Fitting a helical minibinder to a NifU N-terminal domain

A surface that mixes greasy side chains with charged ones poses a double problem: a binder must cover the hydrocarbon closely while giving the nearby charges acceptable neighbors. The NIF system FeS cluster assembly NifU N-terminal domain-containing protein from Thalassotalea presented such a site to an 89-residue minibinder. Every structure and every verdict on binding below was computed rather than measured.

Target sequence: MHLALTKKQHVDHTKSQHQLYQTALLAHHKHPVGFELAINADASYEGVNPACGDEITVSCEIKHQGELSVIKAIAFHGDSCAICRASASIMCQEAQGITLVEAMLMAQQLTGALSTNISMIGELAEQFSPLLMIQQFPVRKQCALLPWNTLMETLKCLQDQP

Starting binder: SMKEMIMRAIKGMIGVMRIFEMFDKKHRDVIRGIRLRLERLVRQVKRGEVTNREVKEEIERIARVMERYGLDTNDYIDYYNEFIRAINQ

A model of the two together, with the target as the first chain:
């Protein structure tokens, strides 16, 4: 009988920036924000990445405050890789409570930066810094992009409403 | 089902290895090899080609490879514990 695996205890109060990004992505993979959250969605859209077989459905519940529409709640579902899941988790974390206009701009800036390696992330990127490491991996970029492209499609459905 | 829970645990391990692969240039080839072994393992579970004991043994062999190369096993062990819970339900 093999011994059961046990965790090693390690305390190191000094971490490189590289380690902080890795830790953040692992946390989002293990405890994804908005994953399988039940909400009263006003819009949903299913995105598929045919290259890797990832699929994700992004759902938004909207609160109207006069002329402004705010993302009251956001959720995602689907069978996706760890990079897609971590990216979607960051998306749900950052989109909560902002306006539809702000969410569309955020998604456009992030997808633009990830697609072309343009440093526009630097202007919005402190909370997106863990995703910066994905830019150097062309195949993984598509996994990271999928939630954001899906969010933009979800938001387009809402923008055609009076 | 038990099969779905087992596959979910292995996919969690694959996710840890994908993230390690991005960040650890020194051990990237070893990490890739582990990920490919786990990807094959999840396919074998899906196809019913392996027993729970064979899955357990492969997961534990991979943990020993990680230890040999000095890779952090804590996140991998979290998913190993999820697998153990799945087969003991």

The binder's first helix laid V16, I19, F20, M22 and F23 against a largely nonpolar patch that included target L25, L26, I83, M133 and I134. Its fourth helix met the target's N-terminal loop and K30. Each step mutated the best design so far, called the parent, and was compared with it.

Step 1 combined G12V and F20L, and predicted binding was greatly diminished. In the parent's first helix, the G12 backbone hydrogen-bonded to target H29, and F20 rested on target Q22 and L26. The variant could not be placed reliably. Valine may have crowded a close approach, or leucine may have covered less surface than the ring.

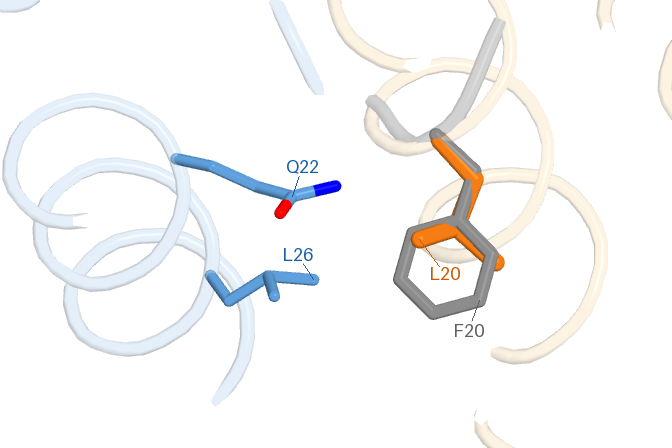
F20L beside target Q22 and L26, with the variant overlaid on the parent's pose, the old side chain gray, the new one orange and target residues blue. Dashes in these pictures mark polar contacts in a single prediction; a bond that most other predictions lack is treated as absent in the text.

In step 2, I19W with N74Y was computed to be a strongly affinity-reducing change. Binder I19 had nestled against target L25, L26 and H29, while N74, in the fourth helix, hydrogen-bonded to the backbone of target K8. Both replacements were bulky aromatics, and with no dependable model of the complex their effects could not be separated.

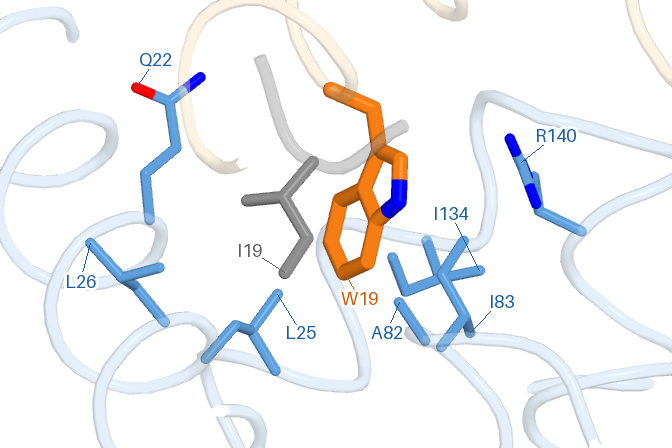
I19W among target L25, L26, A82 and I83.

Step 3 paired F23Y with Y80I, which was expected to lower affinity. Binder F23 had been surrounded by target H18, Y21, Q22, L25 and M133, and binder Y80 lay on target L5. The new binding mode was uncertain. A hydroxyl can be costly to bury, but losing the ring at position 80 was also a possible cause.

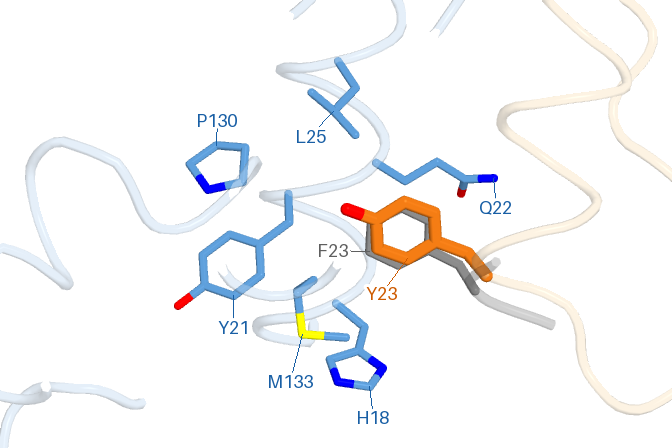
F23Y with target H18, Y21, Q22, L25 and M133.

With Y79L applied in step 4, predicted binding was maintained, and the parent was kept. This fourth-helix tyrosine had hydrogen-bonded to target H29 and leaned on H29 and K30. Leucine made no lasting contact, while binder R8 gained a salt bridge to target E36. The tyrosine's contacts were apparently dispensable, or their loss was offset.

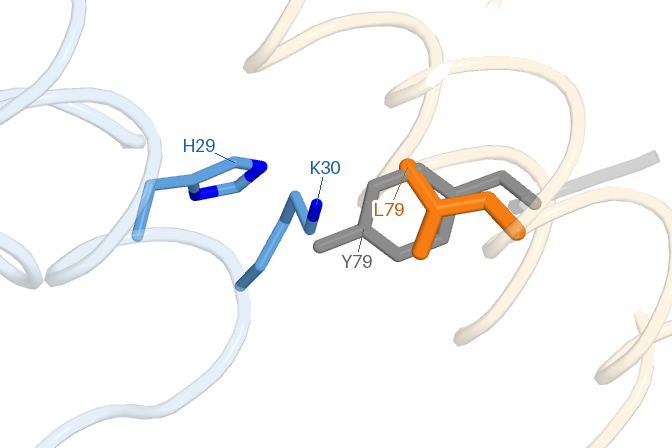
Y79L next to target H29 and K30.

In step 5, G15A with I19L appeared in the calculations to compromise binding severely. Binder G15 had only grazed target H29 and A82, beside the patch occupied by I19. No trustworthy pose emerged. Adding a methyl group and moving a branch are small changes, so the fit here may have been tight.

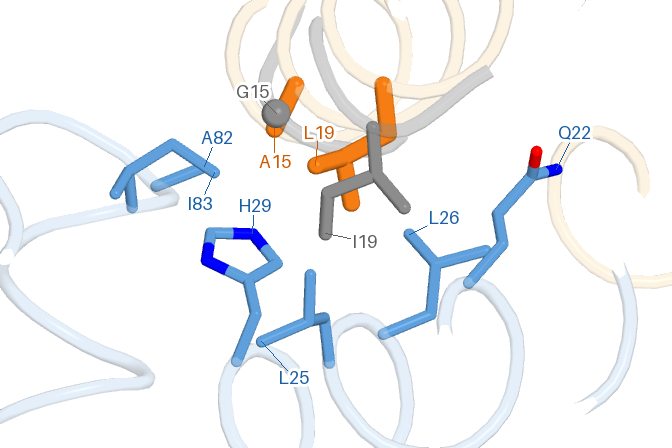
I19L and G15A near target L25, L26, H29 and A82.

Step 6 introduced A63L and Y80R, and modelled binding fell sharply. A63, in the binder's third helix, had no persistent target contact, whereas Y80 covered target L5. A charged arginine would plausibly suit that leucine less well than a ring, but the complex was too uncertain to assign the loss.

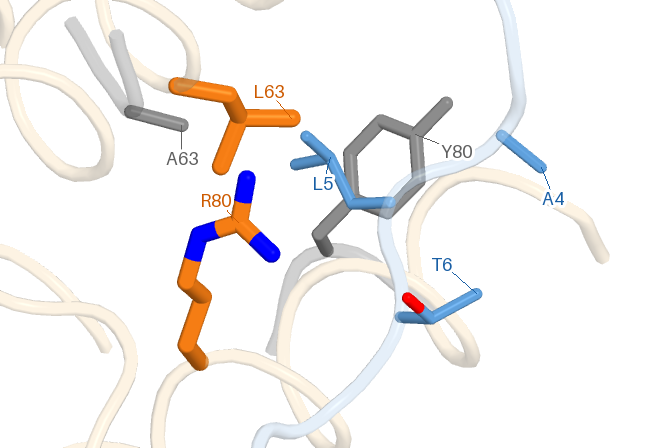
Y80R and A63L near target A4, L5 and T6, with the variant superimposed on the parent's pose.

In step 7, F20L with E67F was a predicted affinity-reducing change. Third-helix E67 had made no regular contact, and the variant again lacked a reliable pose. Both designs carrying F20L had lost ground, hinting that target Q22 and L26 preferred a ring, although the mutation was never tested alone.

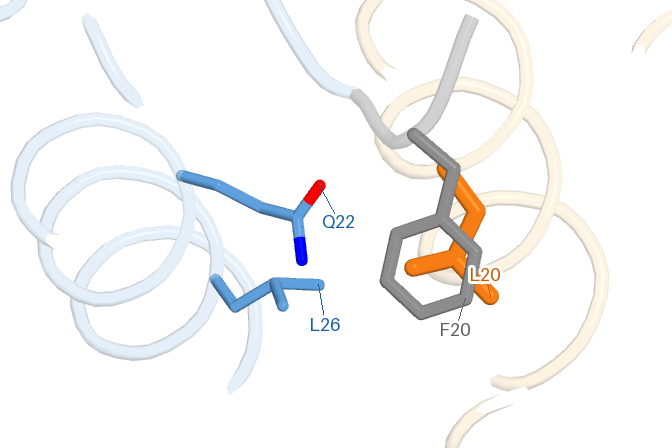
F20L alongside target Q22 and L26.

Step 8 made I19W alone, which was expected to lower affinity greatly. The complex could not be modelled with confidence, so this mutation was damaging even without N74Y. The indole was probably too large for the space that isoleucine filled against target L25, L26 and H29.

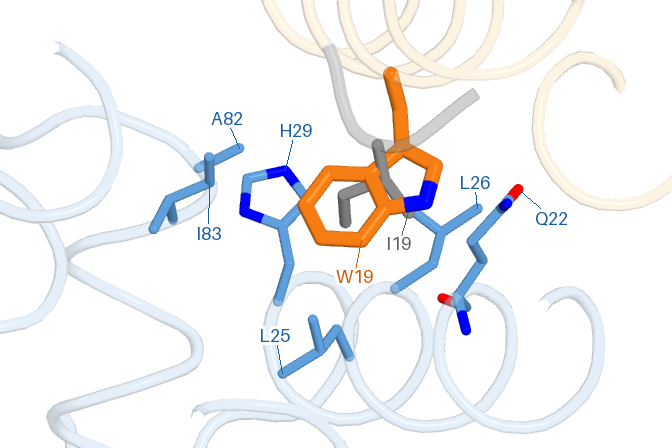
I19W amid target L25, L26, H29 and I83.

With R18E applied in step 9, predicted binding was greatly enhanced, and the variant became the parent. The first-helix arginine had placed its positive charge near target R140. Glutamate instead lay against target C81 and hydrogen-bonded to the backbone of A82. Binder M22 also gained contact with target R140, and binder E60 with target L5. Relief of repulsion, together with the new hydrogen bond, probably explained the gain.

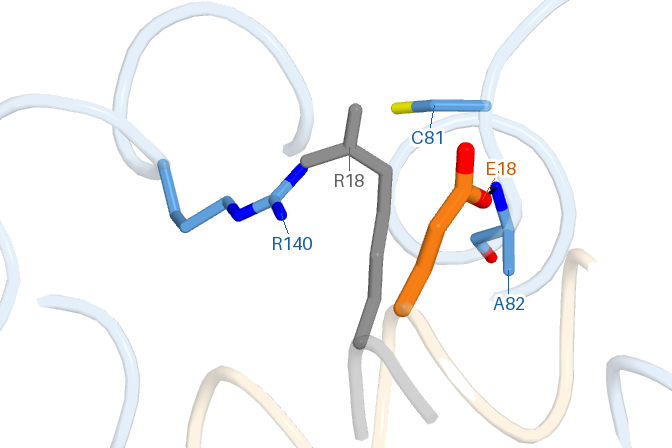
R18E with target C81, A82 and R140.

In step 10, N74R with Y79K appeared to compromise modelled binding. Arginine gave up the asparagine's contact with target K7 and its hydrogen bond to the K8 backbone, while the new lysine kept target K30 but lost H29. Contacts with target I134 and L5 also slipped, though the bridge from binder R8 appeared. Adding positive charges beside target lysines was a likely liability.

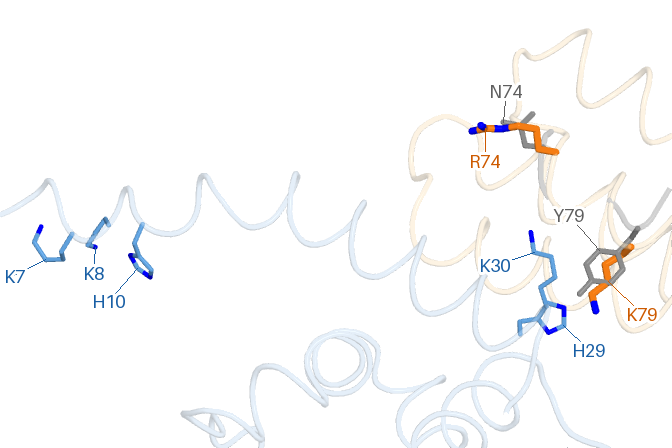
Y79K and N74R near target K7, K8, H29 and K30.

Step 11 tried G15A and I19L on the R18E parent, and predicted binding was greatly diminished. Alanine pressed on target H29, and leucine exchanged target H29 and A82 for Q22. Binder G12 lost its hydrogen bond to H29, and binder F23 lost target Y21 and L25. Together, the mutations seemed to have unseated the first helix.

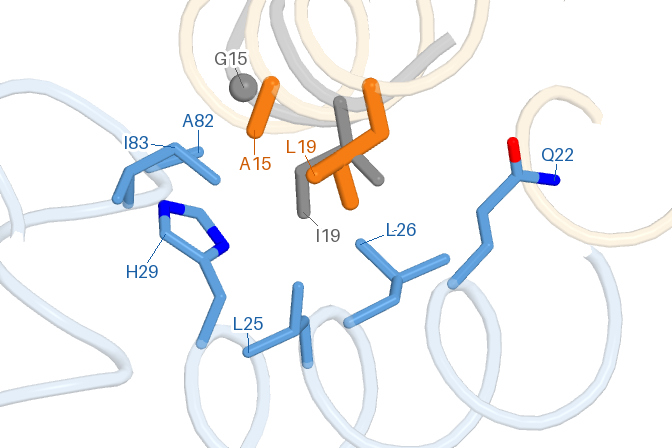
I19L and G15A with target Q22, L25, L26, H29 and A82.

In step 12, I77V was computed to be affinity-neutral and was not retained. The fourth-helix isoleucine had touched target T6 and K7, which the shorter valine no longer reliably reached, and binder E60 lost target L5. These peripheral contacts apparently contributed little.

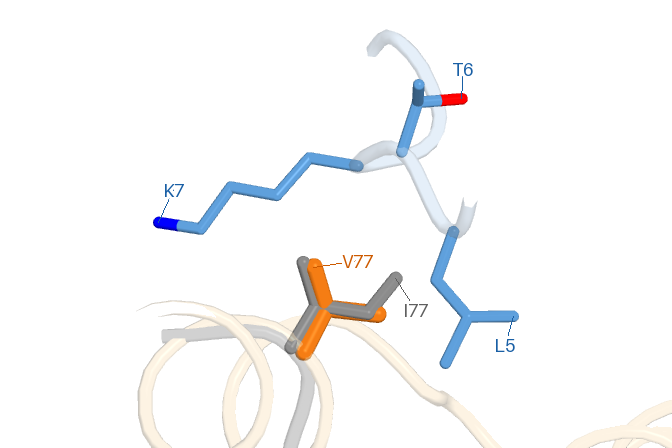
I77V beside target L5, T6 and K7.

Step 13 made G15N, which was expected to lower affinity greatly. Asparagine lay against target H29 and A82, which glycine had scarcely brushed, but binder G12 and Y79 both lost their hold on H29. As with alanine in step 11, a side chain here cost the G12 hydrogen bond, suggesting that glycine let the helix approach closely.

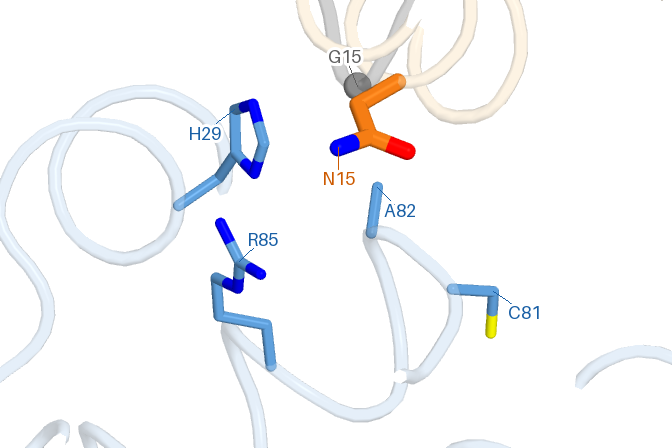
G15N near target H29, C81, A82 and R85.

With E21Q and E60M applied in step 14, predicted binding was maintained, and the parent stood. Binder position 21, in the first helix, only skimmed target R140 with either side chain. In the third helix, methionine lost the glutamate's contact with target L5, while binder R8 again paired with target E36. Neither glutamate seemed essential.

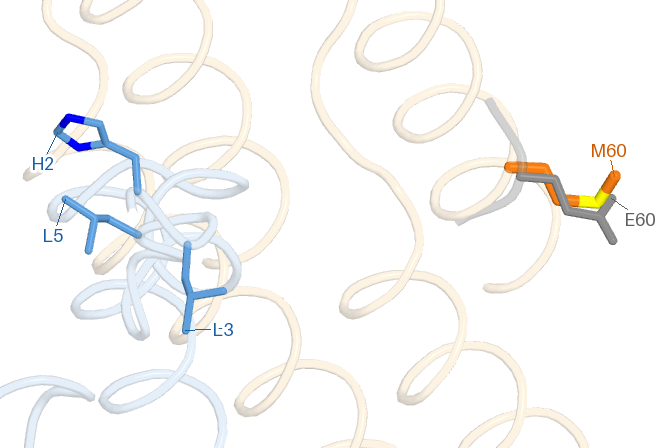
E60M near target H2, L3 and L5.

In step 15, E18K with D78N appeared to compromise computed binding severely, leaving no credible pose. Lysine replaced the glutamate that bonded to target A82 and restored a positive charge near target R140. Asparagine removed the fourth-helix charge that formed salt bridges with target K7 and K30. Either loss could have been responsible.

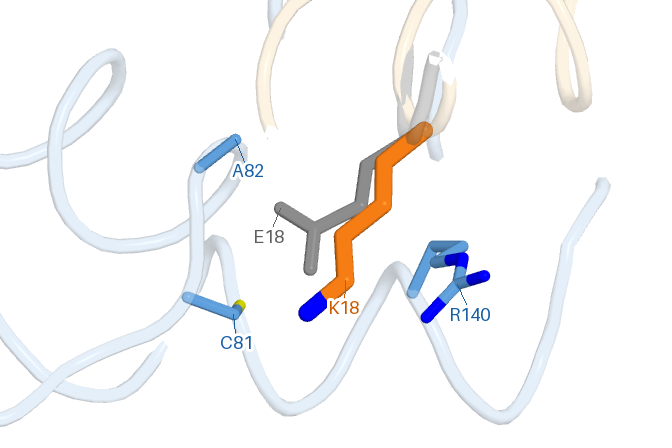
E18K with target C81, A82 and R140.

Step 16 introduced F20Y and L71I; predicted binding was enhanced, and both mutations passed into the new parent. Tyrosine kept the ring on target Q22 and L26, while binder position 71, in a loop, made no stable target contact before or after. Binder R8 gained its bridge to target E36, but so had variants that did not improve. The contacts did not explain the gain or show which mutation supplied it.

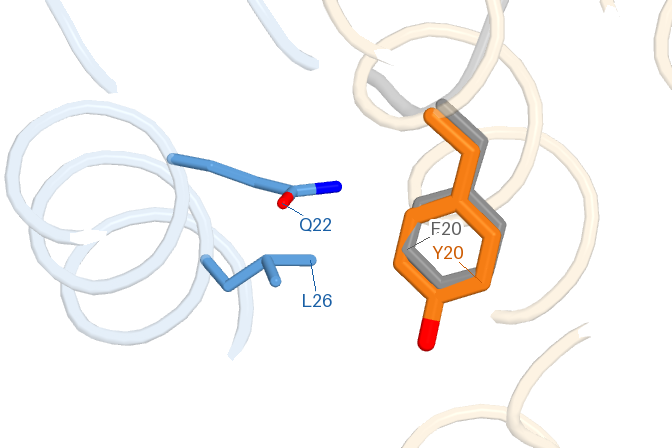
F20Y against target Q22 and L26.

In step 17, I19P was a strongly affinity-reducing change by prediction, and the parent was kept. Isoleucine had reached target L25, L26, H29 and A82, whereas proline retained only L26. Binder D75 also lost target L26. New contacts, including a salt bridge from binder E18 to target R140, did not compensate. Proline probably underfilled the site and, lacking an amide hydrogen, disturbed the helix.

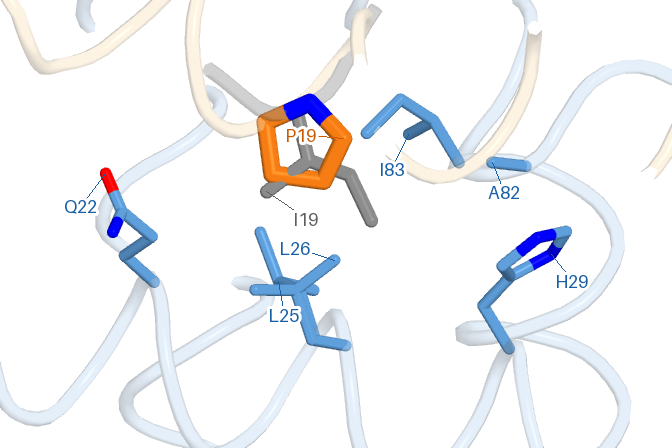
I19P among target L25, L26, H29 and A82.

The best design was that of step 16, carrying R18E, F20Y and L71I. Its interface was modelled confidently, and its predicted binding was far better than that of the starting binder.

Final binder: SMKEMIMRAIKGMIGVMEIYEMFDKKHRDVIRGIRLRLERLVRQVKRGEVTNREVKEEIERIARVMERYGIDTNDYIDYYNEFIRAINQ

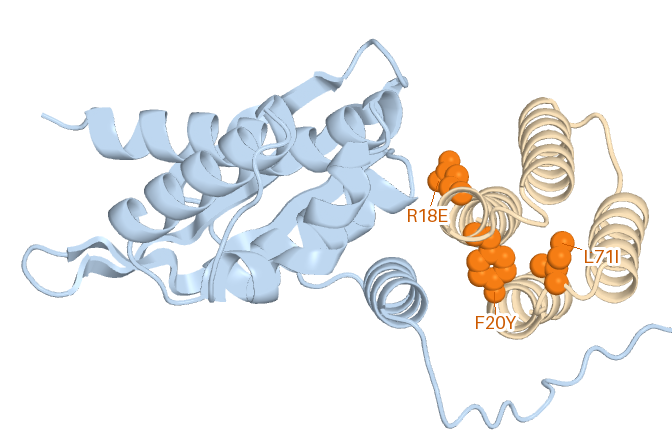
The whole final complex, with the target pale blue, the binder pale orange and the side chains that differ from the start as orange spheres.

For this target, the predictions favored a closely seated first helix. That meant glycine at binder position 15, and probably 12, beside target H29, and isoleucine at 19 against target L25 and L26. Binder position 18 was best served by glutamate, able to bond to the target A82 backbone near R140. The best design also had an aromatic ring at 20, and M22 and F23 on the nonpolar patch.

In the fourth helix, the predictions favored keeping N74, D78 and Y80 facing the target's N-terminal loop and K30, although these were changed only in pairs. Binder positions 21, 60, 77 and 79 tolerated the neutral residues tried. The changes to avoid were a side chain at 15, a bulky or helix-breaking residue at 19, and positive charge facing target R140 or, less certainly, its lysines.